The target was a pyrin domain-containing protein from Salmoninae.

Target sequence: MVISSAQLLNIMEDLDSDGLKRFQWFLTQGVLNDYPPIPKSLLENRDRMDTVDKMVQSYRLDGAVTITLKILEKMNQNSLAGKLKKYI

Starting antibody Fv, numbered sequentially along VH and along VL: VH: QVQLVQSGAEVKKPGASVKVSCKASGYTSTDYTMNWVRQAPGQGLEWMGWIFVGFDISNYAQKVQGRVTMTADTSTSTAYMDLRSLRSDDTAVYYCAREIFLGPQPYSMVWGQGTTVTVSS VL: DIVMTQTPLSLSVTPGQPASISCKSSQSVVYGKSVNFLYWYLQKPGQPPQLLIYKGSFLASGVPDRFSGSGSGTDFTLKISRVEAEDVGIYYCMQGLDTSRTFGQGTKVEIK

A model of the two together, with the target as the first chain:
């Protein structure tokens, strides 16, 4: 499995602005027990690249992928989650 | 709080397979990444791969690619590492290890006690 | 794979004296110019490894402050300001930048 932060960003680029806000909201709530929430202050007014960077900094690349898959499923973005799985 | 308890020691012949289990106890077990690391006698640590439980996604080290399968059973909070076509140089202690992020910065790592696998003819 | 090279491979230290271990990676392990995905582990005799330092310089929970990590990019150092008997074991660096993991060869620390 070889995935990069650029490929993760490509996934995030397919979210519209409302989608990004909802994605960030899930990051602030904590969706997995082993991956605690990112403080809201670190995500406010941040773009897709900043959001990917924050996830990788907080959880490493594979943790960022894990969290993204879970959030996309919670957002009913199953097609996008499927696209991400193909990079893995 | 999270503890990882591994299955007992195994003695195997070359060409056989071994399946090591790693059961999580204490804190709840949901979607997570489990790593497997081995250590041959007198040698250093060698990462074998990880499995992301919940999405059936895994990544294996090149050296063991094709011979290893990592699985999990979430109903029993147990991860498994199955190594096939065993050779004498697979003799090692096998560890499971789980990452835990304790906030935006803090980080922890929980290791199992290790499982000794001896491959001898 | 990113290769991690430790020096020295063995170190014999008088109790109370400092110790220093070098770890060099074949590629930068820095994410976004700021976060070093470099980890230090101690494996005491007969025990599984335990985390000492994460992200290059941060102490893991319960680790005494006589341990410190420094460096960036490809060159990292673990220091023990005053070695104690409980610090005996094998020290490993590990990179976690990509989706794989790579350990250094280990540095055995003994008390002389």

All structures and binding effects described here were computed rather than measured.

## Mutant 1

The substitutions were VH R98T in CDR-H3 and VL G96L in CDR-L3. The arginine had formed a salt bridge with target D34, and the glycine had grazed target R60. Binding was predicted to deteriorate sharply versus the starting design, which remained the current lead. No reliable pose emerged, so lost charge pairing and crowding near R60 were only possible explanations.

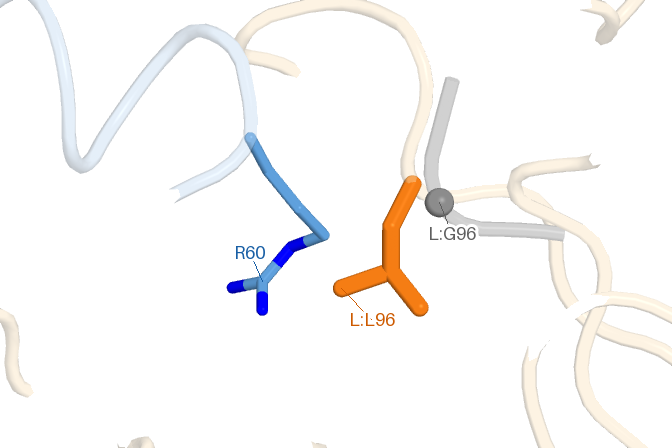
VL G96L beside target R60, with the old side chain gray, the new one orange and the target blue. These views use one predicted model apiece and draw its polar contacts as dashes; the text goes by what most predictions agree on, which may be fewer bonds.

## Mutant 2

VH R98K changed the partner of target D34, while VL Y31F replaced a CDR-L1 tyrosine that lay against target S5, D53, V56 and Q57 and hydrogen-bonded to D53. Swapping these in was predicted to leave an about equally good binder, and neither was kept. Lysine preserved the salt bridge. Phenylalanine lost the hydrogen bond and S5 but retained the other packing, suggesting that the ring mattered more than its hydroxyl.

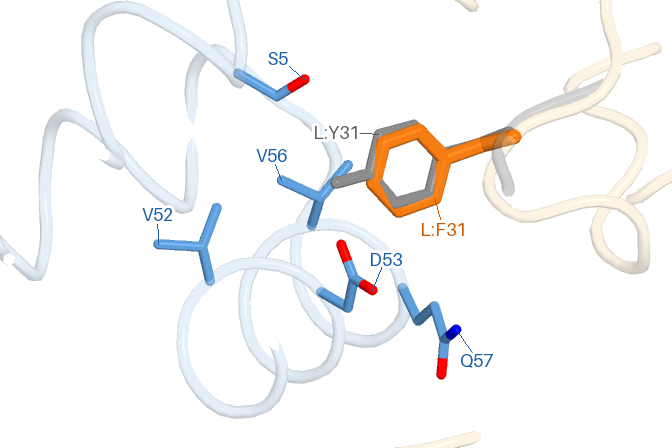
VL Y31F with target S5, D53, V56 and Q57.

## Mutant 3

VH F55L shrank a CDR-H2 residue resting on target L69, E73 and K85, and VL S100T changed one with no stable contact. The pair was computed to enhance affinity and became the current lead. Leucine settled against target T66 and L69, and VH F52 gained target L32, although VL R101 stopped packing against target R60. The new threonine made no lasting contact. Leucine may have fitted this helical surface better, but neither substitution was tested alone.

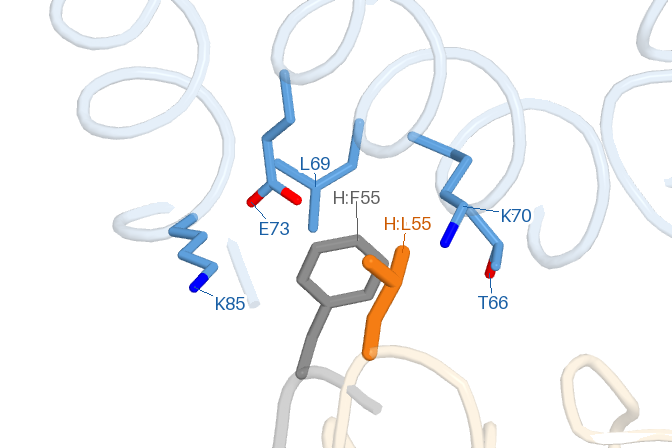
VH F55L with target T66, L69, E73 and K85.

## Mutant 4

VH E99I, F101Y and G103K came with VL V30L. The glutamate had paired with target R60, while the phenylalanine had lain against target D34, Y35, P36 and Y59. The glycine had skimmed P36, and the valine had no regular partner. In the prediction, the set strongly disfavored complex formation. The binder could not be placed with confidence, though removing the charge opposite R60 was a plausible cause.

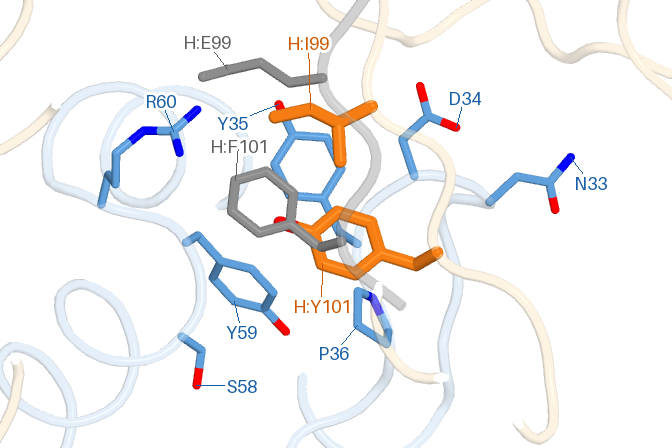
VH F101Y and E99I with target D34, Y35, P36, Y59 and R60.

## Mutant 5

VH R98T, at the bridge to target D34, was paired with VH L102G, where leucine had brushed target P36. The modelled binder was looser than the current lead. Threonine made no steady contact and glycine only faint ones. VH Y27 gained packing against D34, which probably could not replace the salt bridge.

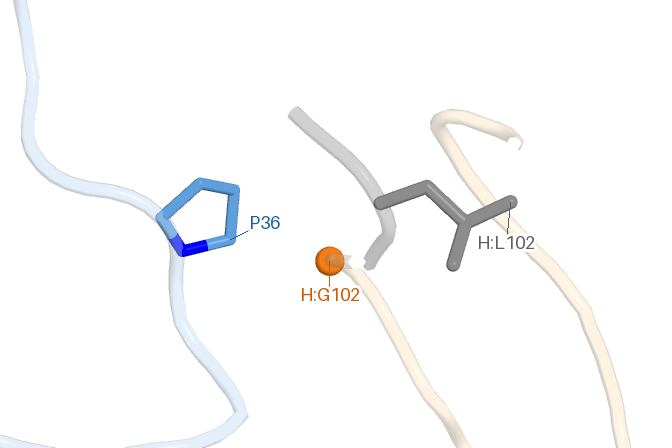
VH L102G beside target P36.

## Mutant 6

VH F52S, E99H and Y107W accompanied VL T99F. VH F52 had covered target L32, Y35 and T66, and VH E99 had bridged to target R60, which VH Y107 grazed. VL T99 had engaged target M1, L61 and D62. Predicted binding went down. Serine, histidine and tryptophan made only glancing contacts, and VH F101 lost its backbone hydrogen bond to target D34. The new phenylalanine reached target V2, I3, L61, D62 and V65, apparently without offsetting those losses.

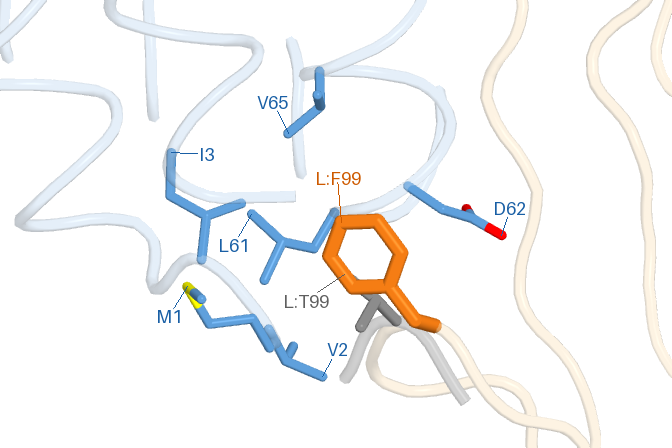
VL T99F with target M1, V2, I3, L61, D62 and V65.

## Mutant 7

This mutant combined VH S58T, R98Q and I100L with VL Y31H. The serine and isoleucine had lightly touched target I88 and D34, respectively. The arginine had paired with D34, and the tyrosine had lain along the target helix around D53. Binding was predicted to deteriorate versus the current lead. Histidine still bonded to D53 but packed only against target V56, while glutamine and leucine disengaged. Hydrogen bonds from VH T33 to target Y35 and VH F101 to D34 vanished, suggesting a poorer hold on that loop despite a new bond from VH Y27.

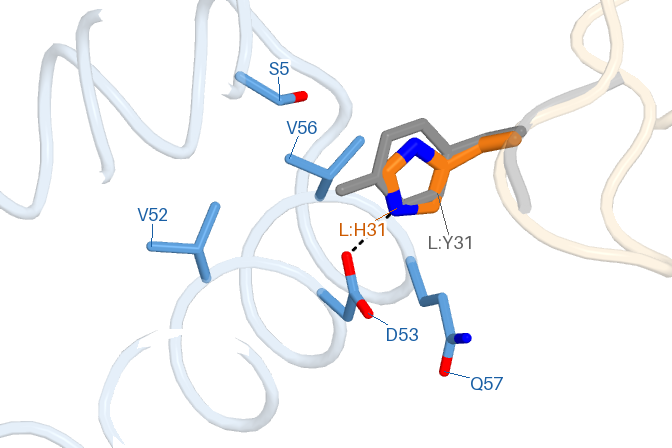
VL Y31H with target S5, D53, V56 and Q57.

## Mutant 8

VH S29E replaced a CDR-H1 serine resting against target N33, and VL G96Y replaced a glycine whose backbone hydrogen-bonded to target R60 in the current lead. The swaps were predicted to leave a much weaker binder. Glutamate added a hydrogen bond to N33. Tyrosine packed against R60 without the backbone bond, and VL T99 lost its packing on target L61. Together with mutant 1, this suggested little room at VL position 96.

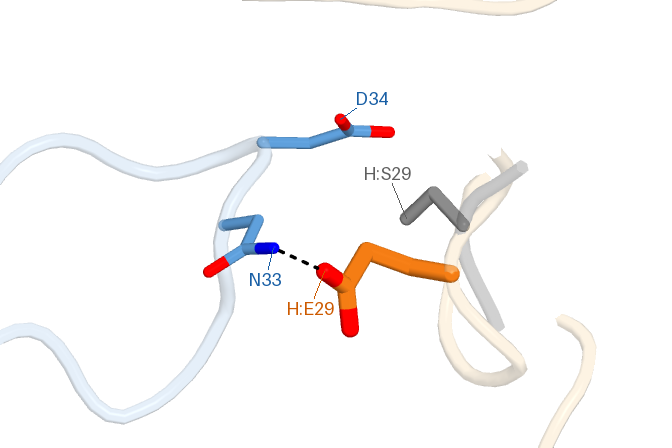
VH S29E with target N33 and D34.

## Mutant 9

VH D31Q and L55K were joined by VL F37H and D98V. VH D31 had touched target L32 and salt-bridged to K70, and VH L55 had covered target T66 and L69. VL F37 had lain against target V56, Q57 and R60, while VL D98 had skimmed target L61 and D62. The variant was computed to reduce affinity greatly. No trustworthy pose was obtained, but removing an acid and adding a lysine near the positive K70 may have been unfavorable.

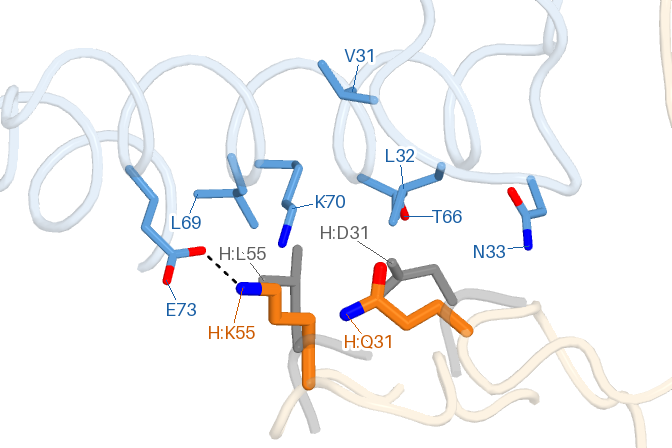
VH D31Q and L55K with target L32, T66, L69 and K70.

## Mutant 10

VH F101Y and Y107H were combined with VL T99G and R101N. VH F101 had shared a backbone hydrogen bond with target D34, and VH Y107 had grazed target R60. VL T99 had contacted target M1, L61 and D62, and VL R101 had salt-bridged to D62. As modelled, these changes heavily disfavored complex formation. Tyrosine bonded to the backbone of target Y59 instead, histidine lost contact, glycine only brushed L61, and asparagine bonded to R60. Losing CDR-L3 packing and charge pairing around D62 probably contributed.

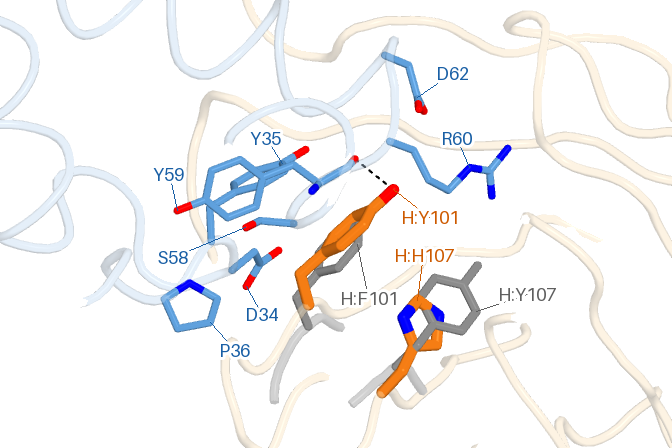
VH F101Y and Y107H with target D34, Y35, Y59 and R60.

## Mutant 11

VH E99Q neutralized the partner of target R60, and VL V35N replaced a CDR-L1 valine lying against target Q57. The binder was expected to be far looser than the current lead. Its placement was uncertain, but because glutamine has nearly the shape of glutamate, the result was consistent with a need for the charge. The VL substitution could also have contributed.

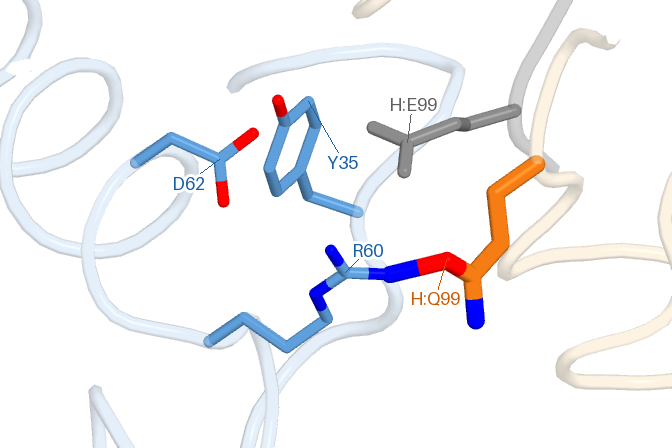
VH E99Q with target Y35, R60 and D62.

## Mutant 12

VH D31Q and R98H replaced the residues salt-bridged to target K70 and D34, respectively. Computed binding went down steeply. There was no dependable structure to inspect, but neither glutamine nor a mostly neutral histidine would be expected to sustain those bridges.

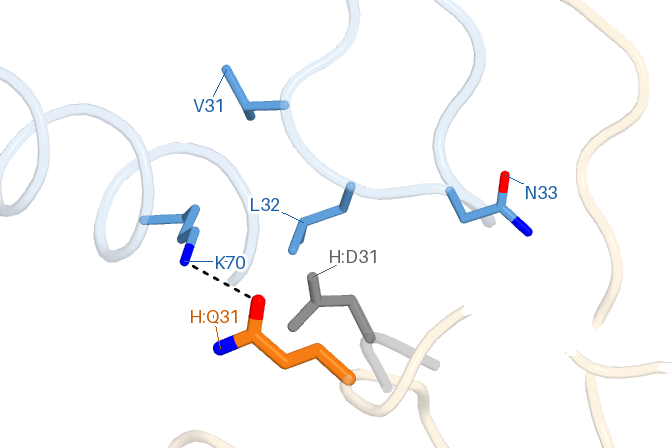
VH D31Q with target V31, L32, N33 and K70.

## Mutant 13

VH S29F, Y32F and I100M came with VL Y31F. VH S29 had rested on target N33, VH Y32 and I100 had brushed target D34, and VL Y31 had hydrogen-bonded to target D53. Binding was predicted to deteriorate greatly versus the current lead. VH F29 lost N33, VH F32 packed against D34, and methionine stayed peripheral. VL F31 made the same contacts as in mutant 2, which pointed toward the VH substitutions, although the contacts did not explain so large a drop.

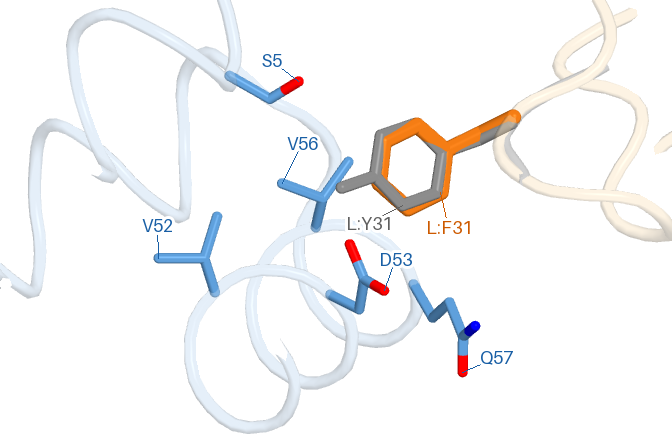
VL Y31F with target S5, D53, V56 and Q57.

## Mutant 14

The substitutions were VH W50P and G103H with VL V35Y and L97D. The tryptophan had covered target M1 and D62, and the valine had met target Q57. The glycine and leucine had grazed target P36 and L61, respectively. Swapping them all was predicted to give a far weaker binder. No credible pose resulted. Proline may have distorted the start of CDR-H2 as well as removing a broad packing surface.

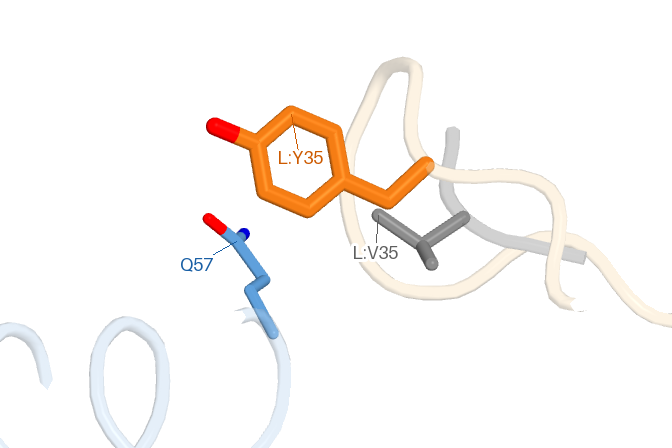
VL V35Y beside target Q57.

## Mutant 15

VH F101Y and Q105G accompanied VL G32S and L97Y. The phenylalanine had lain against target D34, Y35, P36 and Y59, and the leucine had skimmed target L61. The glutamine and glycine had no lasting contacts. The variant was computed to enhance affinity and became the current lead. VH Y101 kept the backbone bond to D34, unlike in mutant 10, but packed only against P36. VL S32 lightly touched target D53 and Q57, VL Y97 still skimmed L61, and VH G105 remained free. These contacts did not clearly explain the gain, and no single substitution could be credited.

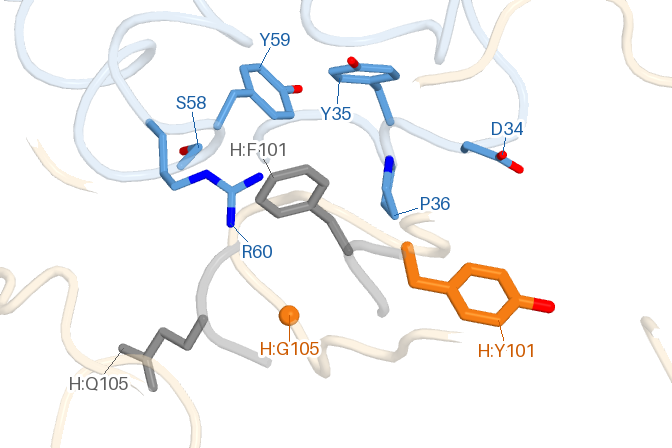
VH F101Y and Q105G with target D34, Y35, P36 and Y59.

## Mutant 16

VH E99I replaced the glutamate that paired with target R60 while sitting near the like-charged target D62. VL D98Q changed a residue with no stable contact. The pair was predicted to disfavor complex formation strongly. Isoleucine made only marginal contacts, and although glutamine reached target V2, VH W50 and N59 lost their packing against target M1. The salt bridge seemed to outweigh any repulsion from D62.

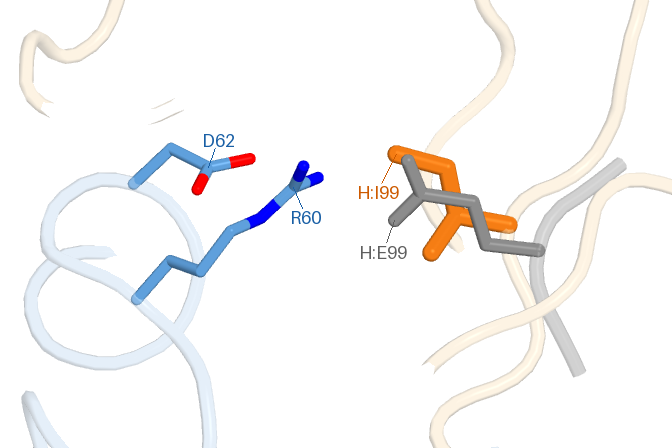
VH E99I with target R60 and D62.

## Mutant 17

VH F52N, R98L and I100V were combined with VL Y31F. VH F52 had covered target L32, Y35 and T66, VH R98 had paired with target D34, VH I100 had grazed it, and VL Y31 had bonded to target D53. The modelled binder was much looser than the current lead. VL F31 kept most of its packing, but asparagine scarcely reached T66, and leucine and valine lost contact. The hydrogen bonds from VH T33 and Y101 also disappeared, so release of the target's L32 to Y35 loop was a likely cause.

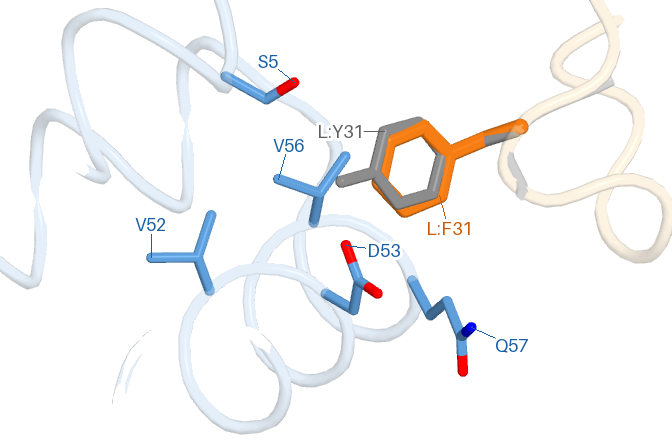
VL Y31F with target S5, D53, V56 and Q57.

## Mutant 18

VH S29M, W50S and P104R came with VL Y97K. The tryptophan had packed against target M1 and D62. The others had made light contacts: serine with target N33, proline with target P36 to P39, S58 and Y59, and tyrosine with target L61. Predicted binding fell sharply. None of the new VH residues held a contact, lysine only brushed target R60 and L61, and VH N59 let go of M1. Lost support for the target's N-terminus probably contributed.

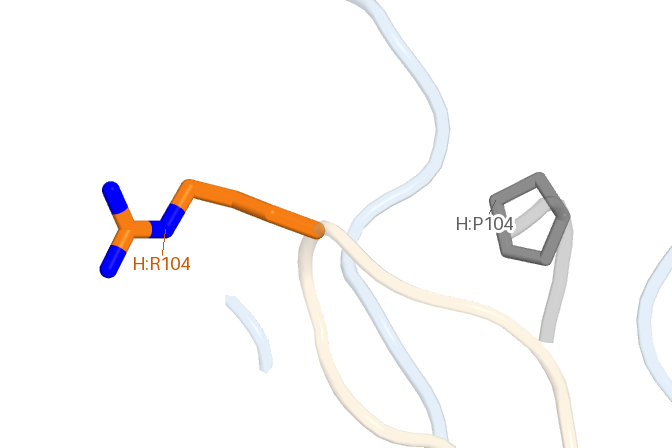
VH P104R, with the old binder laid onto the new pose and no target residue near enough to draw.

## What the predictions favored

The best design was mutant 15, predicted to bind far better than the start. It carried VH F55L, F101Y and Q105G with VL G32S, L97Y and S100T.

Final sequence: VH: QVQLVQSGAEVKKPGASVKVSCKASGYTSTDYTMNWVRQAPGQGLEWMGWIFVGLDISNYAQKVQGRVTMTADTSTSTAYMDLRSLRSDDTAVYYCAREIYLGPGPYSMVWGQGTTVTVSS VL: DIVMTQTPLSLSVTPGQPASISCKSSQSVVYSKSVNFLYWYLQKPGQPPQLLIYKGSFLASGVPDRFSGSGSGTDFTLKISRVEAEDVGIYYCMQGYDTTRTFGQGTKVEIK

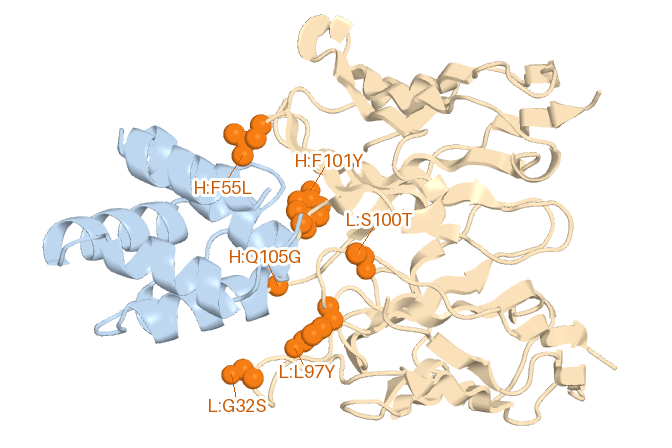
The final complex, with the target pale blue, the binder pale orange and side chains that differ from the start as orange spheres.

The predictions favored complementary charges: VH E99 opposite target R60, and arginine or lysine at VH 98 opposite target D34. With less evidence, they also favored VH D31 opposite target K70 and VL R101 opposite target D62.

Around those pairs, the preferred designs used aromatic packing, with VH W50 against target M1 and D62, VH F52 against target L32, Y35 and T66, and VL Y31 and F37 along target V56 and Q57. Phenylalanine appeared tolerable at VL 31. Leucine at VH 55 suited the target helix at T66 and L69, and either phenylalanine or tyrosine at VH 101 could support the backbone bond to target D34.

The predictions argued against neutralizing the paired charges, shrinking VH W50 or F52, or placing a bulky side chain at VL G96. Because every mutant combined substitutions, these preferences for individual positions remained inferences.